# A nanobody against a NarL/FixJ family response regulator

The starting design is a nanobody (VHH) modelled against a DNA-binding response regulator of the NarL/FixJ family. All structures and binding effects described here are computed, and none has been measured.

Target sequence: MTTTVEAVGTTTYGPPRRRVPVGVHASDPILRAGVVHQLRQRPEVDLLPEEDAERASVALVVVDQVDEETTRLLRRLRHGDARVGLVVGRFERTALQSAIECGVAAVLRRATATGERLVEMVTAMSRGEGVLPGDLLGHLIDHVGRLQREVLDPRGLTLSTLTAREVDVLRLIAEGFDTAEIAAKMSYSERTVKNILHEITTRLHLRNRAHAVGYALRQGLI

Starting binder sequence: QVQLVESGGGLVQAGGSLRLSCAASRRTSDFYFMAWFRQAPGKEREFVAKIFPPSGSTTYGDSVKGRFTISRDKGKNTVYLQMDSLKPEDTAVYYCAAERVTKLKGEIYFKNYWGQGTQVTVSS

Predicted structure:
Amino acid sequence: MTTTVEAVGTTTYGPPRRRVPVGVHASDPILRAGVVHQLRQRPEVDLLPEEDAERASVALVVVDQVDEETTRLLRRLRHGDARVGLVVGRFERTALQSAIECGVAAVLRRATATGERLVEMVTAMSRGEGVLPGDLLGHLIDHVGRLQREVLDPRGLTLSTLTAREVDVLRLIAEGFDTAEIAAKMSYSERTVKNILHEITTRLHLRNRAHAVGYALRQGLI
Amino acid sequence: QVQLVESGGGLVQAGGSLRLSCAASRRTSDFYFMAWFRQAPGKEREFVAKIFPPSGSTTYGDSVKGRFTISRDKGKNTVYLQMDSLKPEDTAVYYCAAERVTKLKGEIYFKNYWGQGTQVTVSS
Repeated sequence: MTTTVEAVGTTTYGPPRRRVPVGVHASDPILRAGVVHQLRQRPEVDLLPEEDAERASVALVVVDQVDEETTRLLRRLRHGDARVGLVVGRFERTALQSAIECGVAAVLRRATATGERLVEMVTAMSRGEGVLPGDLLGHLIDHVGRLQREVLDPRGLTLSTLTAREVDVLRLIAEGFDTAEIAAKMSYSERTVKNILHEITTRLHLRNRAHAVGYALRQGLI
Repeated sequence: QVQLVESGGGLVQAGGSLRLSCAASRRTSDFYFMAWFRQAPGKEREFVAKIFPPSGSTTYGDSVKGRFTISRDKGKNTVYLQMDSLKPEDTAVYYCAAERVTKLKGEIYFKNYWGQGTQVTVSS
């Protein structure tokens, strides 16, 4: 069998499995403390300090109801790189619609948000999945507009595939600049440029930098 | 891992035809629907066609209705887009998309998959 179980990194004494960086956004201290308590001891989660919450790959927004302040936060988070999950005490139809329009990837009712459920949601989001309460399946299926809107925002596609920084690096490679020249032009170290290229190829399962440039050109990203 | 690969794009004269294919990397029918989208330079991506495998139901965008046909080959996990009566306005990168849906503990989990796209160019 040529297909080896690629759990070697999870079953060896190498680096531990990558924990998902999670930021918690909750203005209510009791709600924050509850979610932090549930997540603090979970090995799957790297719970970031409150001051670093916006650097996370998964953002959890924890509220009782979706209000204007929540909507403004969701819109701000949408422009970042994080996948956004909403943990909410009460659903109203308009609030759910607003959250979906803000690009929320997952919704969980707070009443069912055990530590296990939160970890499952966070893990799914880190793999690019969305999560909804099961009673909302019909809403998901009937609204192909989500896919059209997701695909119609060129920055959204870029954010889901390549960041602006990553696009800039690949453009310079396509123009024939070497790592040292790119580092100088972008005010980075050569190590940083190499790390950016490694992250691109790893995340997108590409073989090397030439493959990454070819991918980006074919996708119209550069 | 799910991969979608489009093929069949190319250059064609106005009034001509092309057939696009989207092959899934595995022989699975877990996809809830499969679809084609397209994006022309400087324009928003546009829905073209979708098929719901459970019912066989198809839906088309208004700009292609009557000219394009989506279908699937049950034996190959392949979706096709037959494009007839092509116009210069059909020039775009065509993307195959699919959505998987599973249930776990009272929640639904879903994921969208996109192909890399195939260029279609229709000259006047």

Residues are numbered sequentially along each chain, without an antibody numbering scheme.

The binder's CDR3 loop lies along a short strand of the target and the turn after it. Binder G106, I108 and F110 form backbone hydrogen bonds with target G134, L132 and G130, respectively. Around this pairing sit salt bridges, from binder E99 to target R146, binder K105 to target E116 and E120, and binder E107 to target R117.

A helical patch of the target is covered mainly by aromatic side chains. Binder Y32 (CDR1) and F52 (CDR2) rest on target I141, while binder F33 (CDR1) and the framework residues F37 and W114 gather around target L147.

Each mutant is built on the running best and compared with it, beginning with this design.

## 1. Y32V/Y109S

The substitutions Y32V/Y109S are expected to hurt binding badly. In the starting design, binder Y32 covers target I141, and binder Y109 in CDR3 lies against target A124 and V131. The mutant cannot be placed reliably on the target, so its contacts are unknown. Shrinking both rings probably removes useful packing, though their effects cannot be separated. The starting design remains the running best.

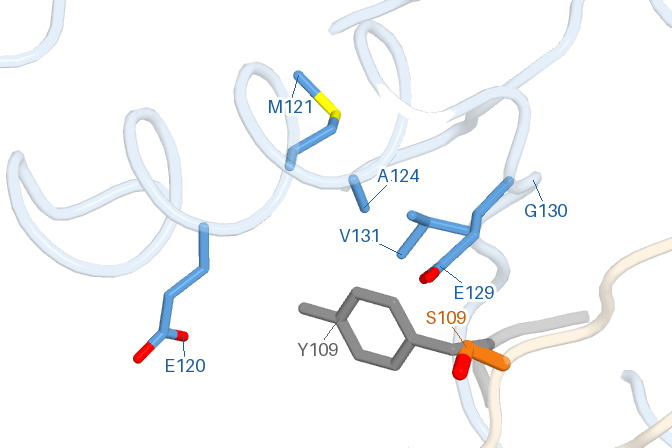
Y109S near target E120, A124 and V131, with the old side chain in gray, the new one in orange and target residues in blue. Dashes in these pictures mark polar contacts in a single prediction; only those that persist from model to model count as bonds in the text.

## 2. E107L

E107L, in CDR3, is expected to help. The glutamate forms a salt bridge with target R117 and touches target L108, V131 and L132. Leucine gives up the charge pair and packs against R117 and V131. This largely nonpolar site plausibly suits a hydrocarbon better than a carboxylate, which is costly to pull out of water. E107L enters the running best.

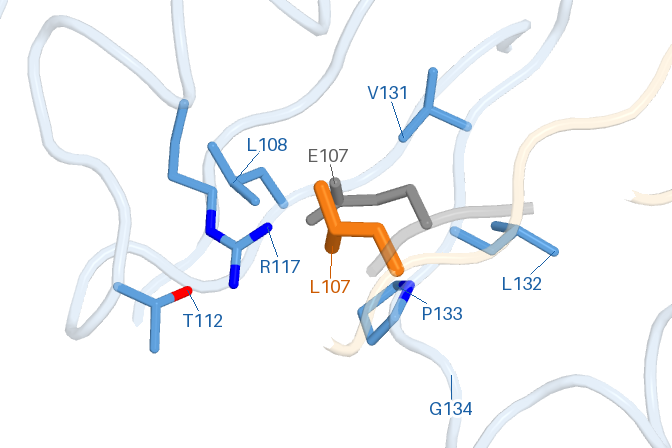
E107L among target L108, R117, V131 and L132.

## 3. I108V/F110Y

Together, I108V/F110Y are expected to hurt greatly. Both CDR3 residues pair with the target strand, with binder I108 also touching target L132 and L137, and binder F110 touching target G130, V131, L132 and L140. Valine removes a carbon and tyrosine adds a polar hydroxyl, and either could disturb this hydrophobic cluster. No dependable model of the complex emerges, and the pair is dropped.

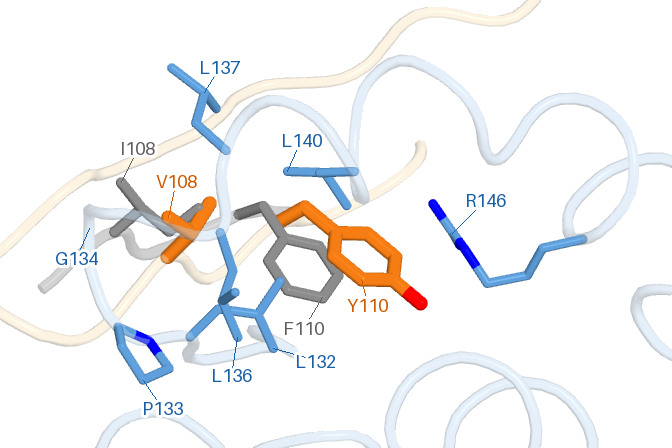
I108V/F110Y with target L132, L137 and L140.

## 4. I108V/Y109F

I108V/Y109F is expected to hurt severely. It trims the binder side chain facing target L132 and L137 and takes the hydroxyl from the ring beside target A124 and V131. Both substitutions are chemically mild, yet the binder's position becomes uncertain, and this mutant cannot say which is responsible. The running best is unchanged.

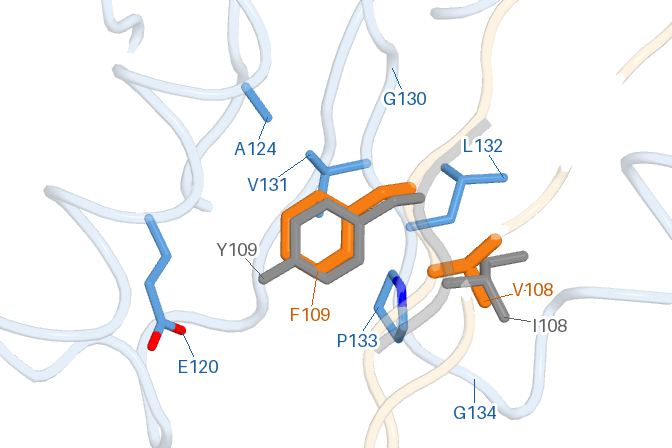
I108V/Y109F beside target A124, V131 and L132.

## 5. F110Y

On its own, F110Y is expected to hurt a great deal. The binder's phenylalanine sits against target V131, L132 and L140, and the tyrosine version yields no trustworthy arrangement. One possibility is that, in this background, the hydroxyl enters a nonpolar site without finding a hydrogen-bond partner. The substitution could account for mutant 3 without any contribution from I108V. This mutant is set aside.

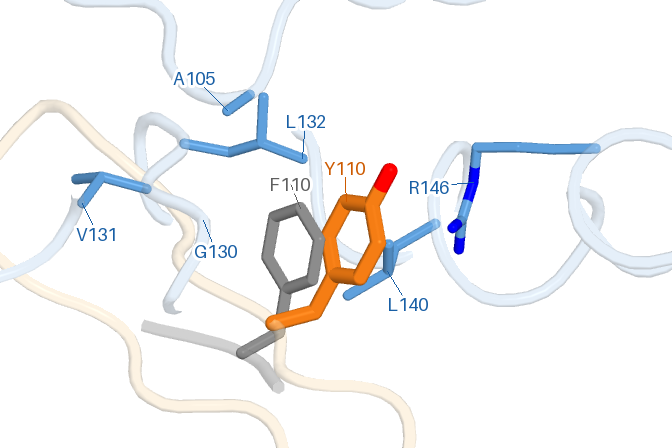
F110Y with target A105, G130, V131, L132 and L140.

## 6. Y109F/F110Y

Combining Y109F/F110Y is expected to hurt heavily. In effect, a hydroxyl moves from the binder ring facing target A124 to the one facing target L132 and L140. The complex can no longer be modelled with confidence, which suggests that these neighboring aromatic sites are not interchangeable. The running best still carries only E107L.

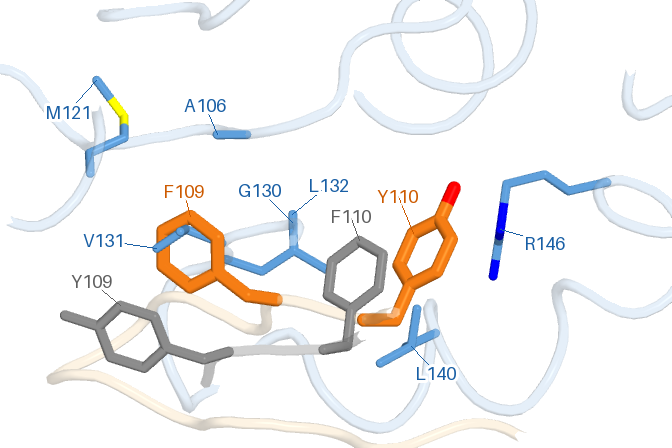
Y109F/F110Y around target G130, V131, L132 and L140.

## 7. E99K/V101G/G106D

The CDR3 substitutions E99K/V101G/G106D are expected to hurt by a wide margin. Binder E99 pairs with target R146, which a lysine could repel. Binder V101 grazes target L137 and L140, and glycine there may loosen the loop. Binder G106 bonds to the backbone of target G134, in a geometry that aspartate might not tolerate. With no reliable structure for the mutant, all three explanations stay open, and none of the substitutions is kept.

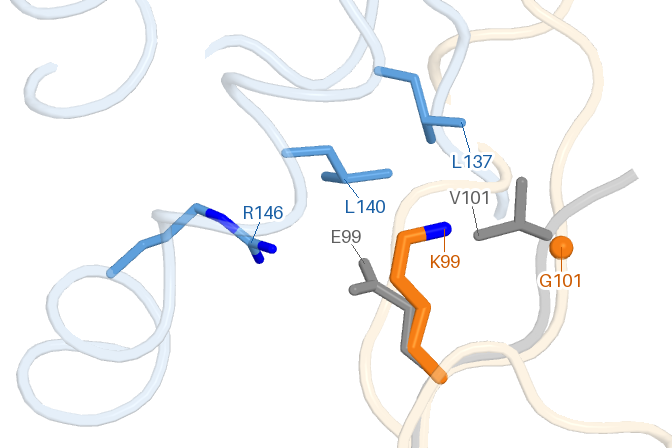
E99K/V101G near target L137, L140 and R146.

## 8. Y32V/E99L/Y109F

Y32V/E99L/Y109F is expected to hurt. Binder Y32 lies on target L137 and I141, whereas valine only brushes I141. Binder L99 loses the salt bridge to target R146 and finds no lasting replacement. Binder F109 keeps target A124 and V131 and adds target E120.

The binder also shifts, so that its K105 leans on target R117, its F33 and F37 leave target L147, and F37 leaves target Q148. Poorer coverage of the helical patch is a likely cost, though no single substitution can be blamed. The running best stands.

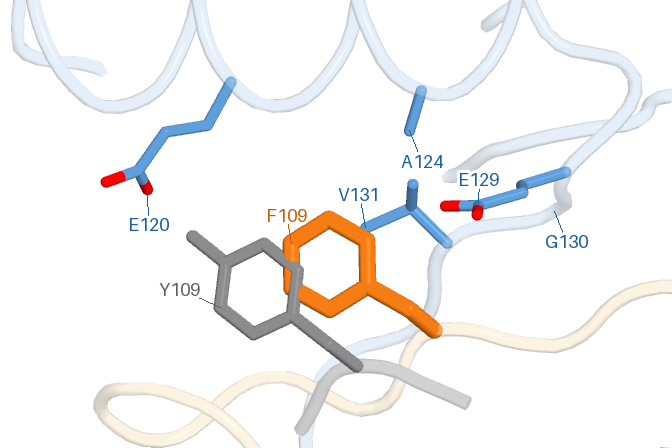
Y109F against target E120, A124 and V131.

## 9. Y109F

Y109F alone is expected to hurt sharply. Only the hydroxyl is removed from the binder ring on target A124 and V131, yet no convincing placement remains. The tyrosine shows no hydrogen bond to the target, so the contacts do not explain the loss, or why mutant 8 fares less badly with the same substitution. Tyrosine stays.

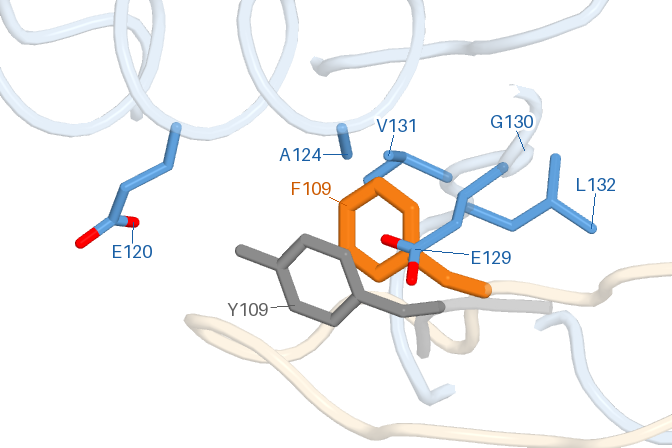
Y109F with target E120, A124, E129 and V131.

## 10. F33L/Y109F

The pair F33L/Y109F is expected to hurt strongly. Binder F33 meets target L147, and leucine would offer it a smaller, nonaromatic surface, but the mutant's position is too uncertain for its contacts to be read. Since Y109F is already very damaging alone, this says little about binder position 33. Neither substitution is carried forward.

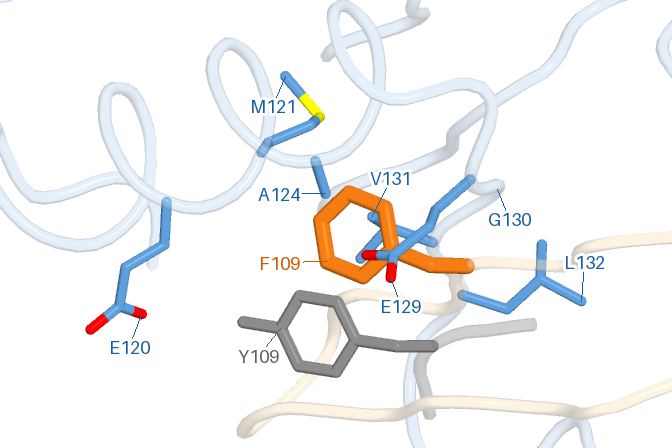
Y109F near target M121, A124 and V131.

## 11. T102R/F110Y

T102R/F110Y is expected to help. Binder T102 in CDR3 has no stable partner on the target, while arginine reaches target E129 and forms a salt bridge. Binder Y110 keeps the phenylalanine's packing and its backbone bond to target G130, and gains a hydrogen bond to the backbone of target A105. The binder also shifts on the target.

Mutant 5 differs from this one only in lacking T102R, so arginine is what makes the tyrosine acceptable here. Perhaps the salt bridge favors a position in which the hydroxyl can find a partner. Whether T102R would do as well without F110Y is untested. Both join E107L in the running best.

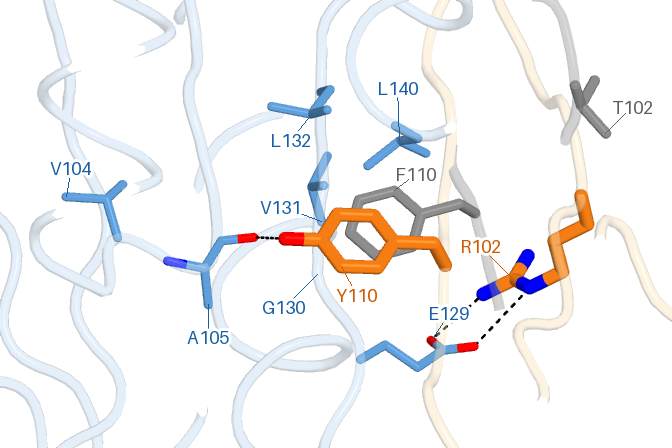
T102R/F110Y with target A105, E129, G130 and L132.

## 12. L104P/L107F

In CDR3, L104P/L107F is expected to hurt severely. Binder L104 only skims target R117, while binder L107 now fits against target L108, R117 and V131. Proline may force an unsuitable loop shape, or phenylalanine may be too bulky for its site. There is no reliable model to decide between these ideas, and the mutant is dropped.

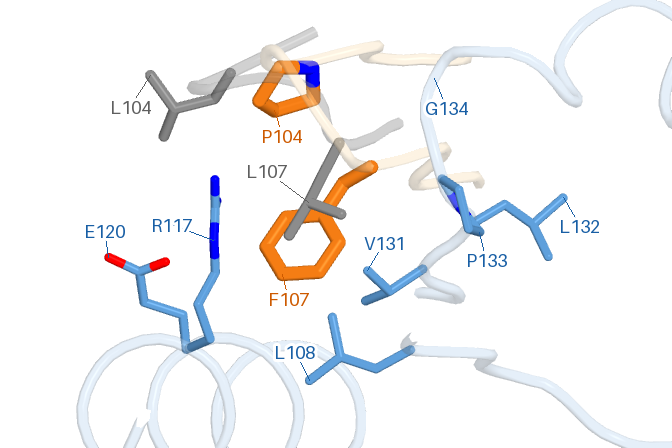
L104P/L107F beside target L108, R117, E120 and V131.

## 13. Y109F

Made on the updated running best, Y109F is expected to hurt greatly. Binder Y109 still rests on target A124 and V131, and phenylalanine again leaves the complex poorly defined. The preference for tyrosine therefore holds in two backgrounds, although the contacts offer no reason for it. The running best keeps Y109.

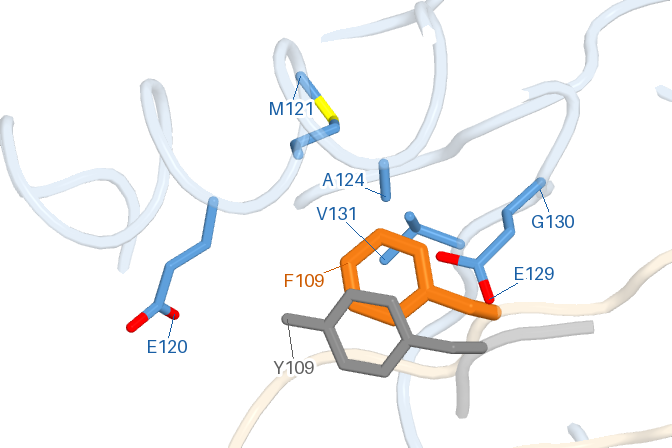
Y109F among target E120, M121, A124 and V131.

## 14. L104K/K105G/K111R

Taken together, L104K/K105G/K111R are expected to help. Binder K104 replaces a glancing contact with target R117 by a salt bridge to target E120. Binder G105 loses the old lysine's bridges to target E116 and E120 but retains the backbone hydrogen bond to R117. Binder R111 keeps the hydrogen bond to the backbone of target R127 and the contact with target G128, while letting go of target E129. In the framework, binder F47 gains a backbone hydrogen bond to target Q148.

The positive charge facing E120 thus moves one position along CDR3. It may be better placed there, with glycine easing the turn, but the credit belongs to the set. All three substitutions enter the running best.

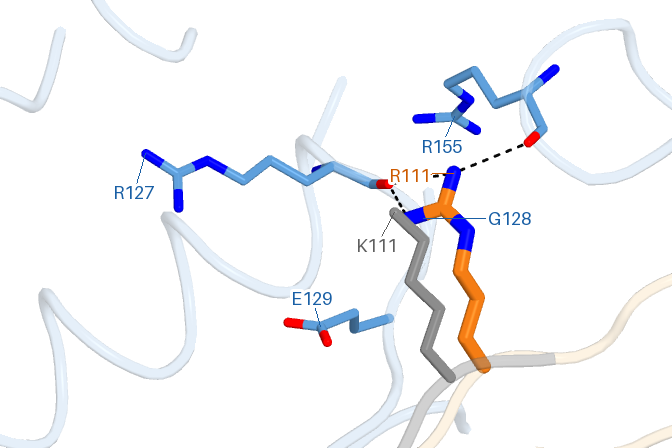
K111R near target R127, G128 and E129.

## 15. K103L

K103L is expected to hurt badly. Binder K103 in CDR3 makes only a marginal contact with target L137, and leucine holds no steady contact at all. The larger changes lie elsewhere. As the binder moves, its Y32 loses a hydrogen bond to the backbone of target L137 and its packing on target L137 and L140. New contacts from binder Y32 and F33 to target H143, and from binder I108 to target P133, apparently do not compensate. The lysine may support the interface indirectly, and it is retained.

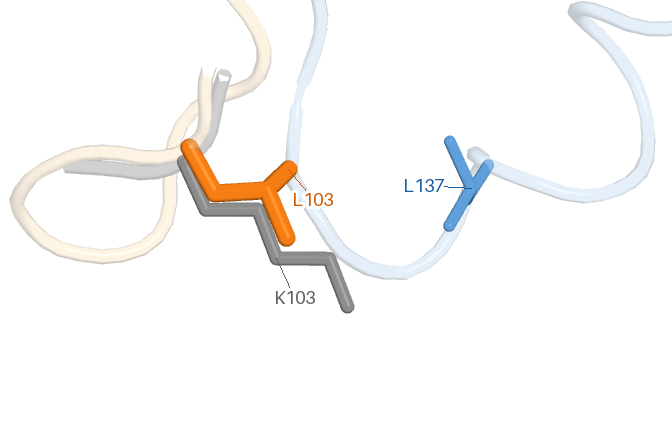
K103L beside target L137.

## 16. N112Q

N112Q, near the end of CDR3, is expected to hurt. The asparagine touches target L147 and E150 and hydrogen-bonds to E150, whereas glutamine keeps only L147. The binder shifts, and its F37 gains target G145, but its F33 and F37 lose L147 and its Y32 loses the bond to the backbone of target L137. The amide chemistry is unchanged, so the extra length is the likely problem. Asparagine stays.

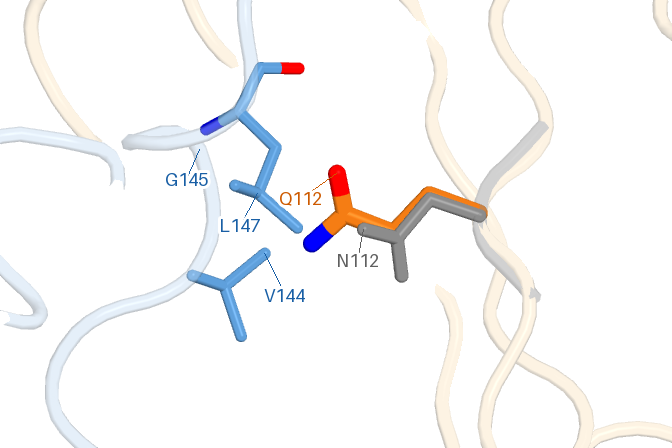
N112Q with target V144, G145 and L147.

## The final design and what the target wants

The best design overall is mutant 14, which carries T102R/L104K/K105G/E107L/F110Y/K111R. It is predicted to bind far better than the starting design, and its interface is modelled with confidence.

Final binder sequence: QVQLVESGGGLVQAGGSLRLSCAASRRTSDFYFMAWFRQAPGKEREFVAKIFPPSGSTTYGDSVKGRFTISRDKGKNTVYLQMDSLKPEDTAVYYCAAERVRKKGGLIYYRNYWGQGTQVTVSS

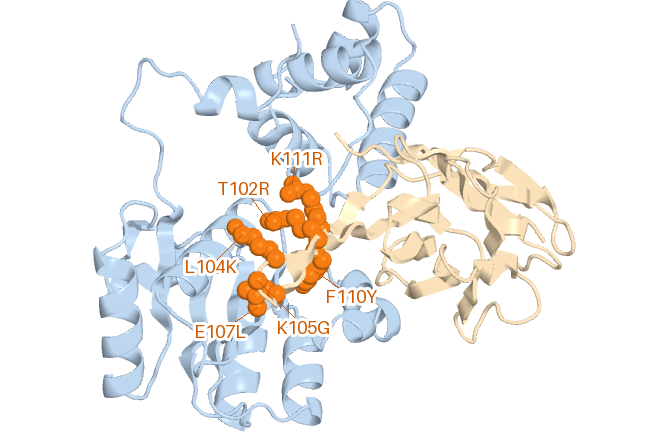
The whole final complex, with the target in pale blue, the binder in pale orange and side chains that differ from the start as orange spheres.

The predictions favor a CDR3 whose backbone pairs with target G130, L132 and G134, through binder Y110, I108 and G106. Along that stretch, they favor leucine over glutamate at binder position 107 and tyrosine over phenylalanine at 109. Binder position 110 is aromatic throughout, with tyrosine favored only alongside R102. Binder G106 and I108 are retained, though neither is tested alone.

Around this core, the favored design matches the target's charges. Binder E99 faces target R146, binder R102 faces target E129, and binder K104 faces target E120. Binder R111 bonds to the backbone of target R127, and the short amide of binder N112 suits target E150. On the helical patch, binder Y32, F33, F37, F47, F52 and W114 provide aromatic cover for target I141, V144 and L147.

The predictions disfavor removing the hydroxyl of binder Y109, lengthening N112, replacing K103 with leucine and introducing F110Y by itself. Combinations that shrink binder Y32, remove the negative charge of E99, or put proline at 104 with phenylalanine at 107 also fare poorly. Against this target, neither a conservative substitution nor a position with little direct contact can be assumed harmless.